A binder for this site on a phosphoesterase from Cetobacterium faces a surface of mixed chemistry. Aromatic and small nonpolar side chains lie among acidic, basic and amide groups on helices and adjoining loops, and covering the former means displacing water from some of the latter. None of the binders described here was made or assayed, and all structures and binding effects are predictions.

Target sequence: MKILIITDSHGNTNKIYDIISQESPNIIIWTGDHSWDGEECSFAFPDIKFYIVRGNCDIFDRKFNDNEIFDIDGIKIFITHGHLYNVKKEMYTLEAIAEKYDVDAVCFGHTHIPYYEEKNGIKYFNPGALKDNRYGVLLIENKELIFSYKEIK

Starting design, an 81-residue minibinder: MSPEEIAEKLRNVRSMTVEEAQRIAQDVMRSQYSISLSDAEEILSVAERAIFIRGRRDRSPANTAIYQIKFLAKYIISRAQ

This is the structural model for those sequences.
């Protein structure tokens, strides 16, 4: 199973068709800034499942939540933009929430900085910003989670 | 189909069938490397207006195809720059 992880598009969706064509994902996670960009993309690709949350720039978008948890074959993934958990300053607030929810992974954004750490059995991943030609791929094989940073040239 | 014909059909979106919208999306995809920057910009402009006329959250197959045309046009433009 292949999942695209996209965040911080900020209206910069010019490359999304190429990314989807190259990666052929089953699922796209879109962690905001802007949730609108993810919603429009979902209309063009109805056969792909989209999980979309709001970022700090999406406060007037009432269709999407700030956080979501979804389950894929018993794997729990927490998706959030991260702005509500002060991720530009520290990670411990986000880590506390992820531990409380007992999730296997957290996909976030907001910092525009690629990030991967594993702490107490939970994987934390930020692909960097789509506006900076960065996205992420999550492969799930035999309940193993493999995150990869991607860059569009 | 020429970029001018594509734009003209998109201008008449109210009478456009699902099959026509899907055919246009396929034509844009197949000809993407021969569409000029100015033609891609025109196609994007008329695709956005067509989406506005039909409703931005219209989930019909015709609107799906028009959104595909929009994202293809954006990709063509990005490649030319």
């Amino acid at each position: 199973m292949k999942i695209l992880i996209i965040t911080d598009s900020h209206g910069n969706t010019n490359k999304i068709y190429d990314i989807i064509s190259q990666e052929s994902p089953n699922i796209i996670i879109w962690t905001g800034d802007h949730s609108w960009d993810g919603e429009e993309c979902s209309f063009a690709f109805p056969d792909i499942k989209f999980y979309i949350v709001r970022g700090n720039c999406d406060i007037f978008d009432r269709k999407f939540n700030d956080n979501e948890i979804f389950d894929i074959d018993g794997i729990k993934i927490f998706i959030t933009h991260g702005h509500l958990y002060n991720v530009k300053k520290e990670m411990y607030t986000l880590e506390a929430i992820a531990e409380k929810y007992d999730v296997d992974a957290v996909c976030f954004g907001h910092t525009h900085i690629p990030y991967y750490e594993e702490k107490n059995g939970i994987k934390y991943f930020n692909p960097g910003a789509l506006k900076d030609n960065r996205y992420g791929v999550l492969l799930i094989e035999n309940k193993e989670l493999i995150f990869s940073y991607k860059e569009i040239k | 189909m020429s970029p001018e014909e594509i734009a003209e059909k998109l201008r008449n979106v109210r009478s456009m069938t699902v099959e026509e919208a899907q055919r246009i999306a396929q034509d844009v995809m197949r000809s993407q490397y021969s569409i000029s920057l100015s033609d891609a910009e025109e196609i994007l402009s008329v695709a956005e207006r067509a989406i506005f006329i039909r409703g931005r959250r219209d989930r019909s197959p015709a609107n799906t195809a028009i959104y595909q045309i929009k994202f293809l046009a954006k990709y063509i433009i990005s490649r030319a720059q």

The starting design met the target through its fourth helix and a loop preceding it. Each subsequent design carried one substitution and was compared with the incumbent, the best design up to that point.

The binder bearing R57F was predicted to engage the target less tightly than the incumbent did. In the binder's loop, R57 had formed a salt bridge with target E39 and rested against target F43, although it also lay near the like charge of target K63. Phenylalanine touched both E39 and F43 but could not pair with the carboxylate. The salt bridge was probably worth more than any relief from repulsion, and arginine was retained.

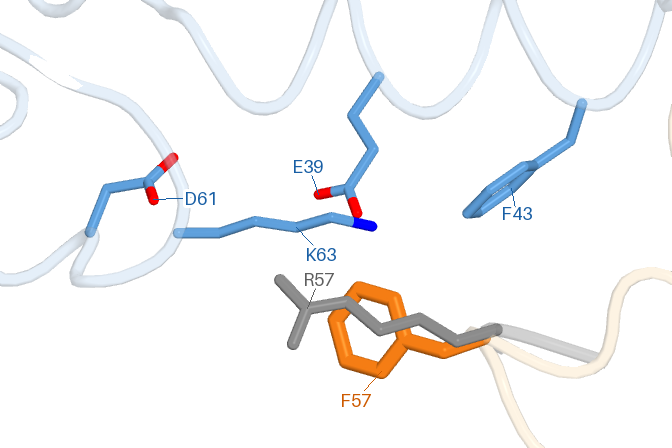
Close-up of R57F with target E39, F43, D61 and K63, showing the old side chain in gray, the new one in orange and target residues in blue. Dashes in these pictures mark polar contacts in a single prediction; the description keeps to bonds found in a majority of the models.

The predicted affinity conferred by Y67M trailed that of the incumbent. Y67, on the binder's fourth helix, had lain against target E40, F43 and A44, and methionine reached the same residues. Binder R57 also gained packing with target E39, and binder S78 with target K15. These contacts did not explain the decline, though a rigid aromatic ring may cover this patch better than a flexible thioether. Tyrosine was kept.

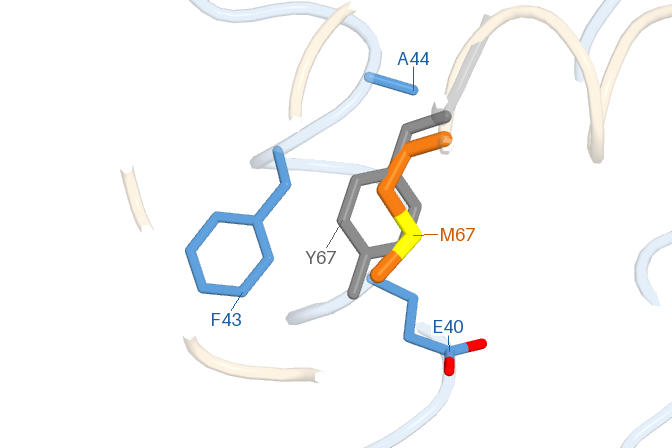
Close-up of Y67M with target E40, F43 and A44.

With Q68V, the binder was expected to bind the target far worse. Q68, also on the fourth helix, had touched target A44 and hydrogen-bonded to its backbone. Valine made only nonpolar contact with target F43 and A44, and the binder shifted on the target. Binder R57 lost its salt bridge to target E39 and its contact with F43, while binder R59 paired with target E39 and D61, and binder M29 met target F45. A short, β-branched side chain may have fitted poorly enough to unsettle the whole arrangement. The substitution was discarded.

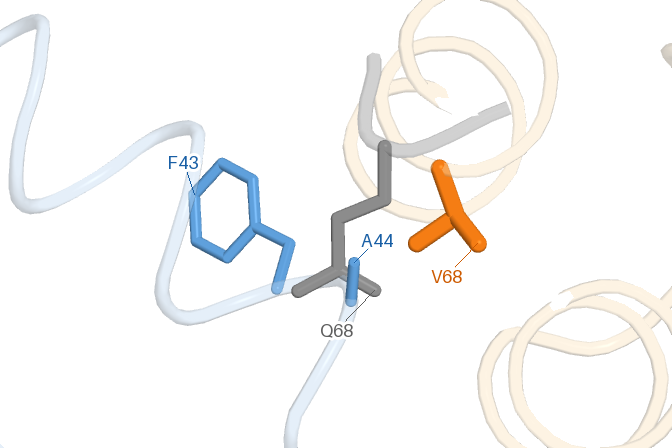
Close-up of Q68V with target F43 and A44, with the old binder superimposed on the new pose.

The binder bearing K74Y was modelled as engaging the target far less tightly than the incumbent did. From the fourth helix, K74 had extended along target T13 and N14, whereas tyrosine contacted only N14. A slender, flexible chain ending in an amine plausibly suited this polar loop better than a bulky ring, and lysine stayed.

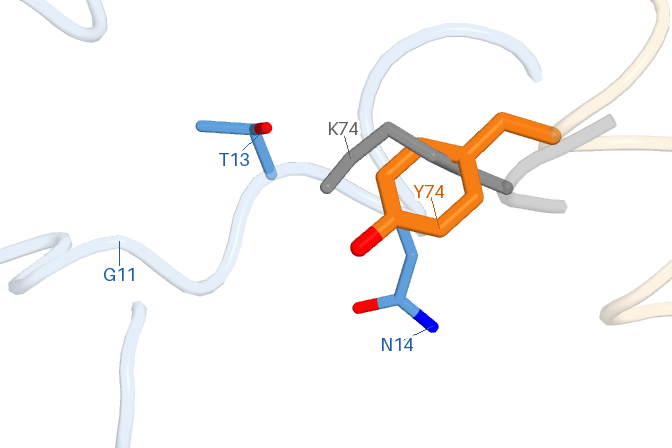
Close-up of K74Y with target G11, T13 and N14.

The computed affinity conferred by L72Y roughly equalled that of the incumbent. Leucine at this fourth-helix position had leaned on target Y17, and tyrosine did likewise, while binder R57 gained packing with target E39. The larger ring found no further partner and apparently offered no advantage, so the starting design remained the incumbent.

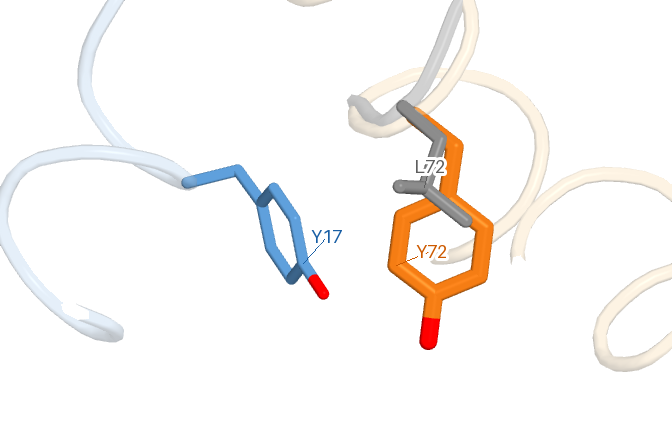
Close-up of L72Y with target Y17.

With L72I, the binder was predicted to bind the target better. Isoleucine contacted target Y17 just as leucine had, so the identity of the partner did not account for the gain. The two side chains are isomers, and branching nearer the backbone may have given a closer fit to the aromatic ring. This design became the incumbent.

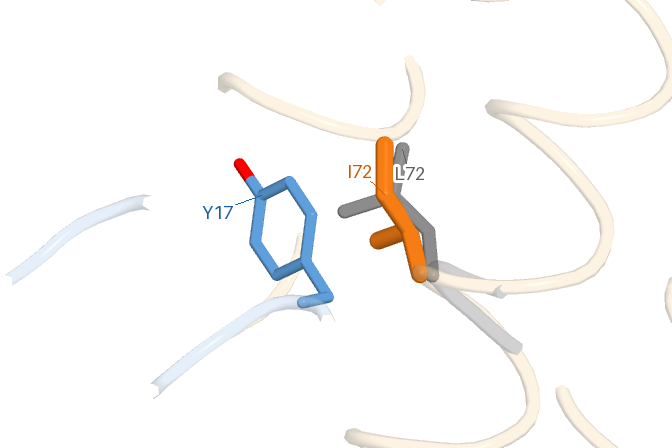
Close-up of L72I with target Y17.

The binder bearing F71L was expected to engage the target less tightly than the incumbent did. F71, on the fourth helix, had sat among target I16, E40, C41 and A44, spanning both helical segments of the site. Leucine kept I16 and reached target F45 but gave up E40, C41 and A44. The broad phenyl ring seemed better able to bridge the two segments, and it was retained.

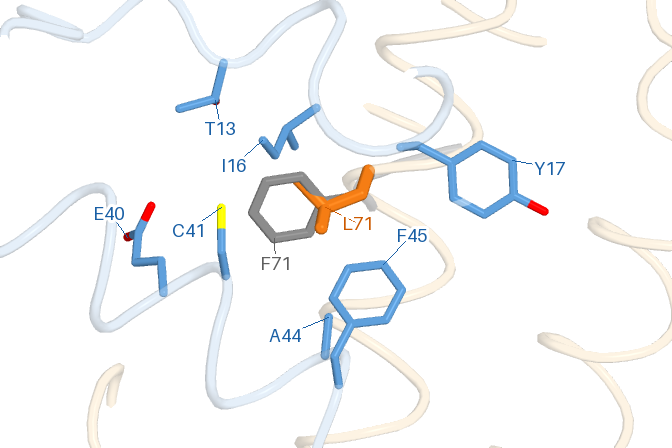
Close-up of F71L with target I16, E40, C41, A44 and F45 among the surrounding residues.

The predicted affinity conferred by R56P was about level with that of the incumbent. R56, in the binder's loop, had lain against target W36, whereas proline only grazed W36 and target F43. Either the arginine contact contributed little, or a stiffer loop made up for its loss. The substitution was not carried forward.

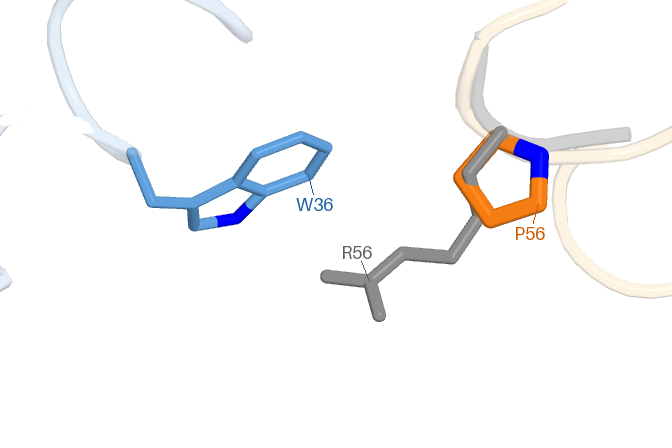
Close-up of R56P with target W36.

With I24A, the binder was computed to bind the target better. Position 24 lay on the binder's second helix, and neither isoleucine nor alanine made persistent contact with the target, so the interface offered no explanation. Alanine is small and favors helices, and it may have acted through the binder's own fold. I24A joined L72I in the incumbent.

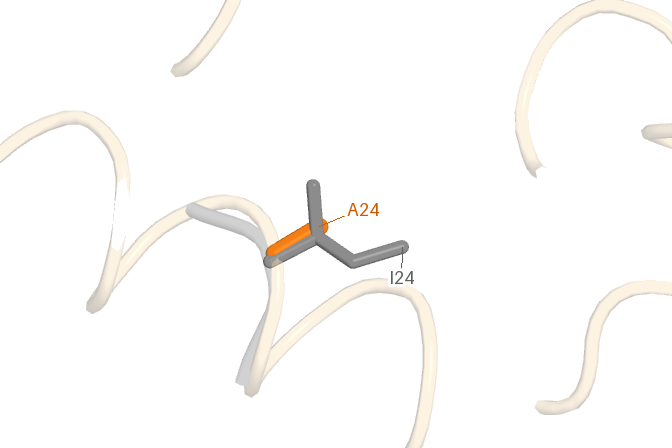
Close-up of I24A, with no target residue near enough to be drawn.

The binder bearing T64I was predicted to engage the target less tightly than the incumbent did. T64, early in the fourth helix, had hydrogen-bonded to the backbone of target F43 and touched target P46. Isoleucine preserved only the P46 contact. The binder's loop also changed partners: R56 left target W36, R57 gained a salt bridge with target E40, and R59 exchanged a hydrogen bond to target S42 for bonds to the backbone of S42 and P46. A small polar residue probably suited this spot beside the target backbone, although the loop changes complicated that reading. Threonine was kept.

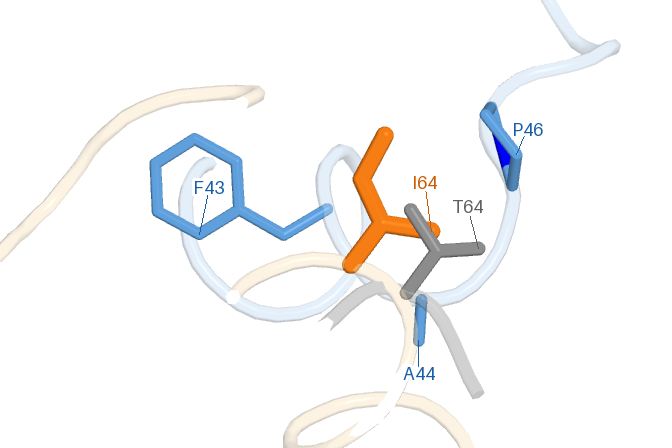
Close-up of T64I with target F43, A44 and P46.

The modelled affinity conferred by K74E fell short of that of the incumbent. In the incumbent, K74 donated a hydrogen bond to target T13 and lay against target N14. Glutamate kept only the N14 contact, and a hydrogen bond between the backbones of binder Y75 and target N14 also disappeared. Tyrosine had likewise failed to reach T13, which suggested that the length and terminal amine of lysine both served this loop. The incumbent was unchanged.

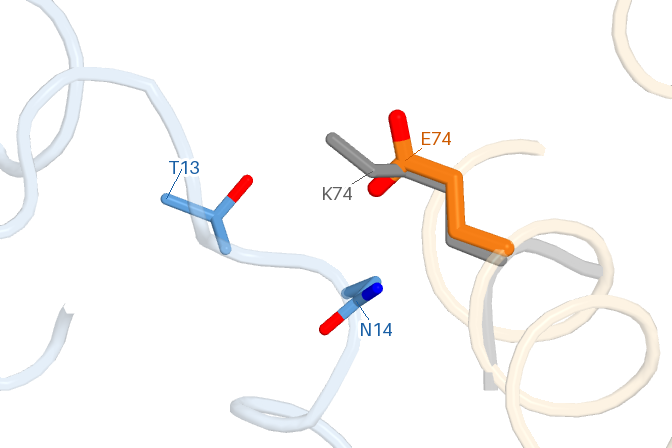
Close-up of K74E with target T13 and N14.

With I72Y, the binder was expected to bind the target worse. Both side chains contacted target Y17, so any difference presumably lay in the quality of the fit. The result agreed with the earlier designs at this position, in which tyrosine had matched leucine and isoleucine had surpassed it. The same residue could thus be neutral or costly, depending on what it replaced. Isoleucine stayed.

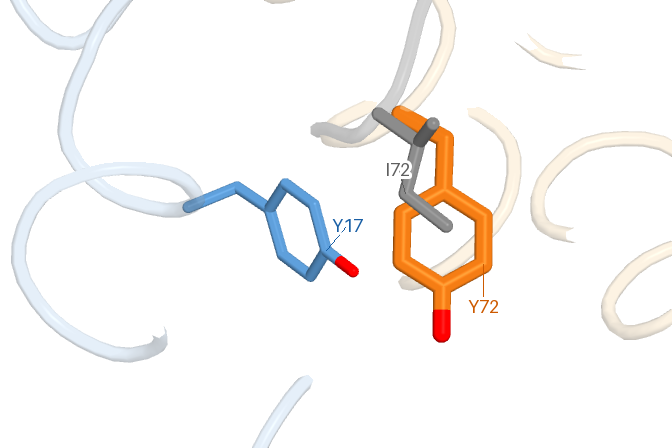
Close-up of I72Y with target Y17.

The binder bearing Y75A was predicted to engage the target more tightly than the incumbent did. Y75, on the fourth helix, had covered target Y17 and D18 and hydrogen-bonded to D18. Alanine retained the Y17 contact and the backbone hydrogen bond with target N14 but no longer reached D18, which instead formed a salt bridge with binder R79, one helical turn along. Binder S78 lost contact with target K15. Removing the ring probably opened the carboxylate to a charged partner that suited it better. Y75A was carried forward with I24A and L72I.

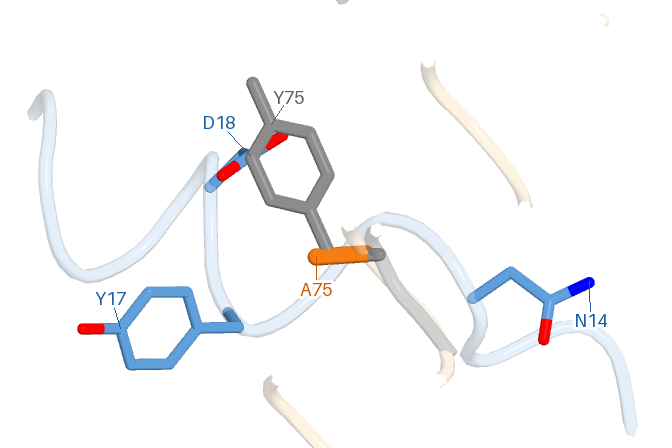
Close-up of Y75A with target N14, Y17 and D18.

The computed affinity conferred by K70L approximately matched that of the incumbent. K70, on the fourth helix, had formed a salt bridge with target E40, whereas leucine found no lasting partner. Binder T64 regained its hydrogen bond to the backbone of target F43, which the incumbent by then lacked, and binder K74 lost its packing against target T13. The salt bridge may have been worth little, as is common for solvated ion pairs, or the restored hydrogen bond may have offset its loss. Lysine was retained.

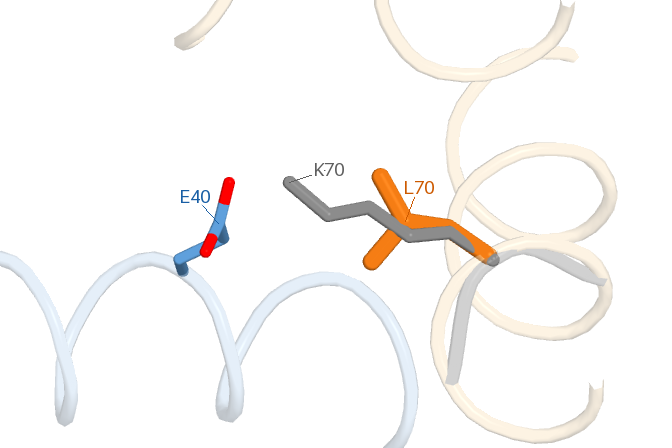
Close-up of K70L with target E40.

With S78I, the binder was predicted to bind the target about equally well. S78, near the end of the fourth helix, had touched target N14. Isoleucine extended that contact to target K15, while binder K74 lost its packing against target T13. Extra nonpolar surface beside these polar residues apparently brought no net benefit, and serine was kept.

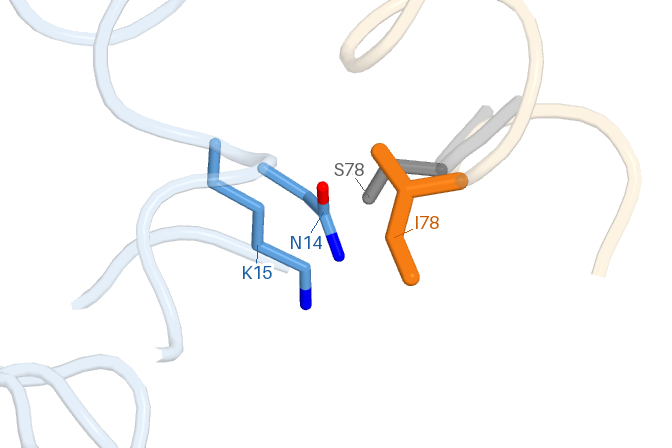
Close-up of S78I with target N14 and K15.

The binder bearing R59I was modelled as engaging the target about as tightly as the incumbent did. In the binder's loop, R59 had rested on target F43 while placing its positive charge near target K63. Isoleucine removed that repulsion but did not stay in contact with the target. The two effects may have cancelled, or both may have been small. The incumbent stood.

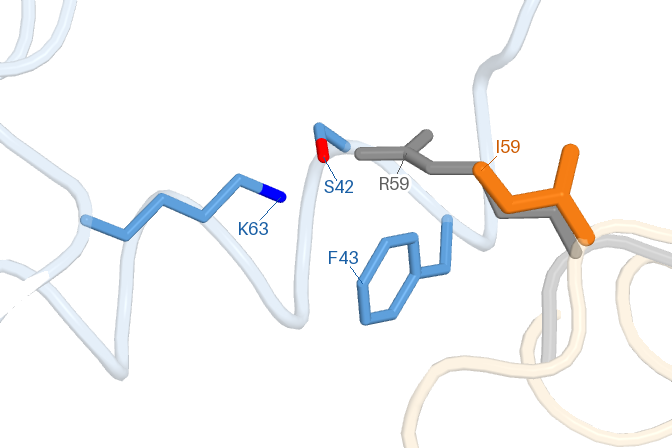
Close-up of R59I with target S42, F43 and K63.

The expected affinity conferred by Q68M roughly equalled that of the incumbent. Methionine gave up the contact and backbone hydrogen bond that glutamine had made with target A44, and lay instead against target Y17 and F45. Nonpolar contact with these rings seemed to compensate. Loss of the hydrogen bond alone was therefore unlikely to explain the large penalty for valine, and a long chain without β-branching appeared to be the shared requirement. Glutamine was retained.

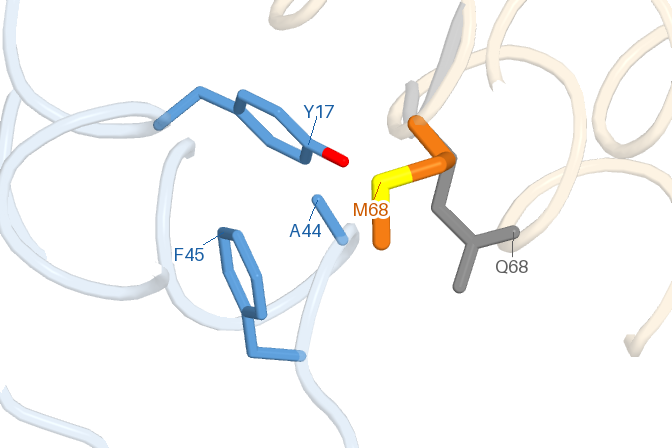
Close-up of Q68M with target Y17, A44 and F45.

The best design of the series combined I24A, L72I and Y75A. It was predicted to bind far better than the starting design, and its interface was modelled with confidence.

Final sequence: MSPEEIAEKLRNVRSMTVEEAQRAAQDVMRSQYSISLSDAEEILSVAERAIFIRGRRDRSPANTAIYQIKFIAKAIISRAQ

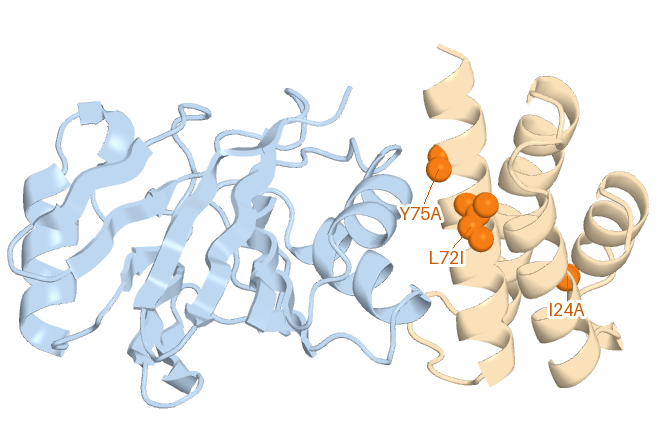
The whole final complex, with the target in pale blue, the binder in pale orange and the side chains changed by I24A, L72I and Y75A as orange spheres.

Taken together, the predictions favored a binder helix with aromatic residues at positions 67 and 71, the first covering target E40, F43 and A44 and the second bridging from target I16 to E40, C41 and A44. Against target Y17, they preferred isoleucine at binder position 72 to leucine or tyrosine. Around this nonpolar center, they favored binder R57 paired with target E39, binder K74 hydrogen-bonded to target T13 and N14, and the small polar T64 of the binder beside target P46. Binder position 68 accepted a long, flexible chain, either glutamine or methionine. Alanine was preferred at binder position 75, probably because it let R79 reach target D18, and at binder position 24 for reasons the contacts did not reveal.

Binder positions 56, 59, 70 and 78 each tolerated the one substitution tried, so a visible contact, even a salt bridge, did not always mark an essential residue. The changes to avoid, according to the predictions, were above all valine at 68 and tyrosine at 74, followed by glutamate at 74, nonpolar replacements for R57 or T64, and removal of the aromatic ring at 67 or 71.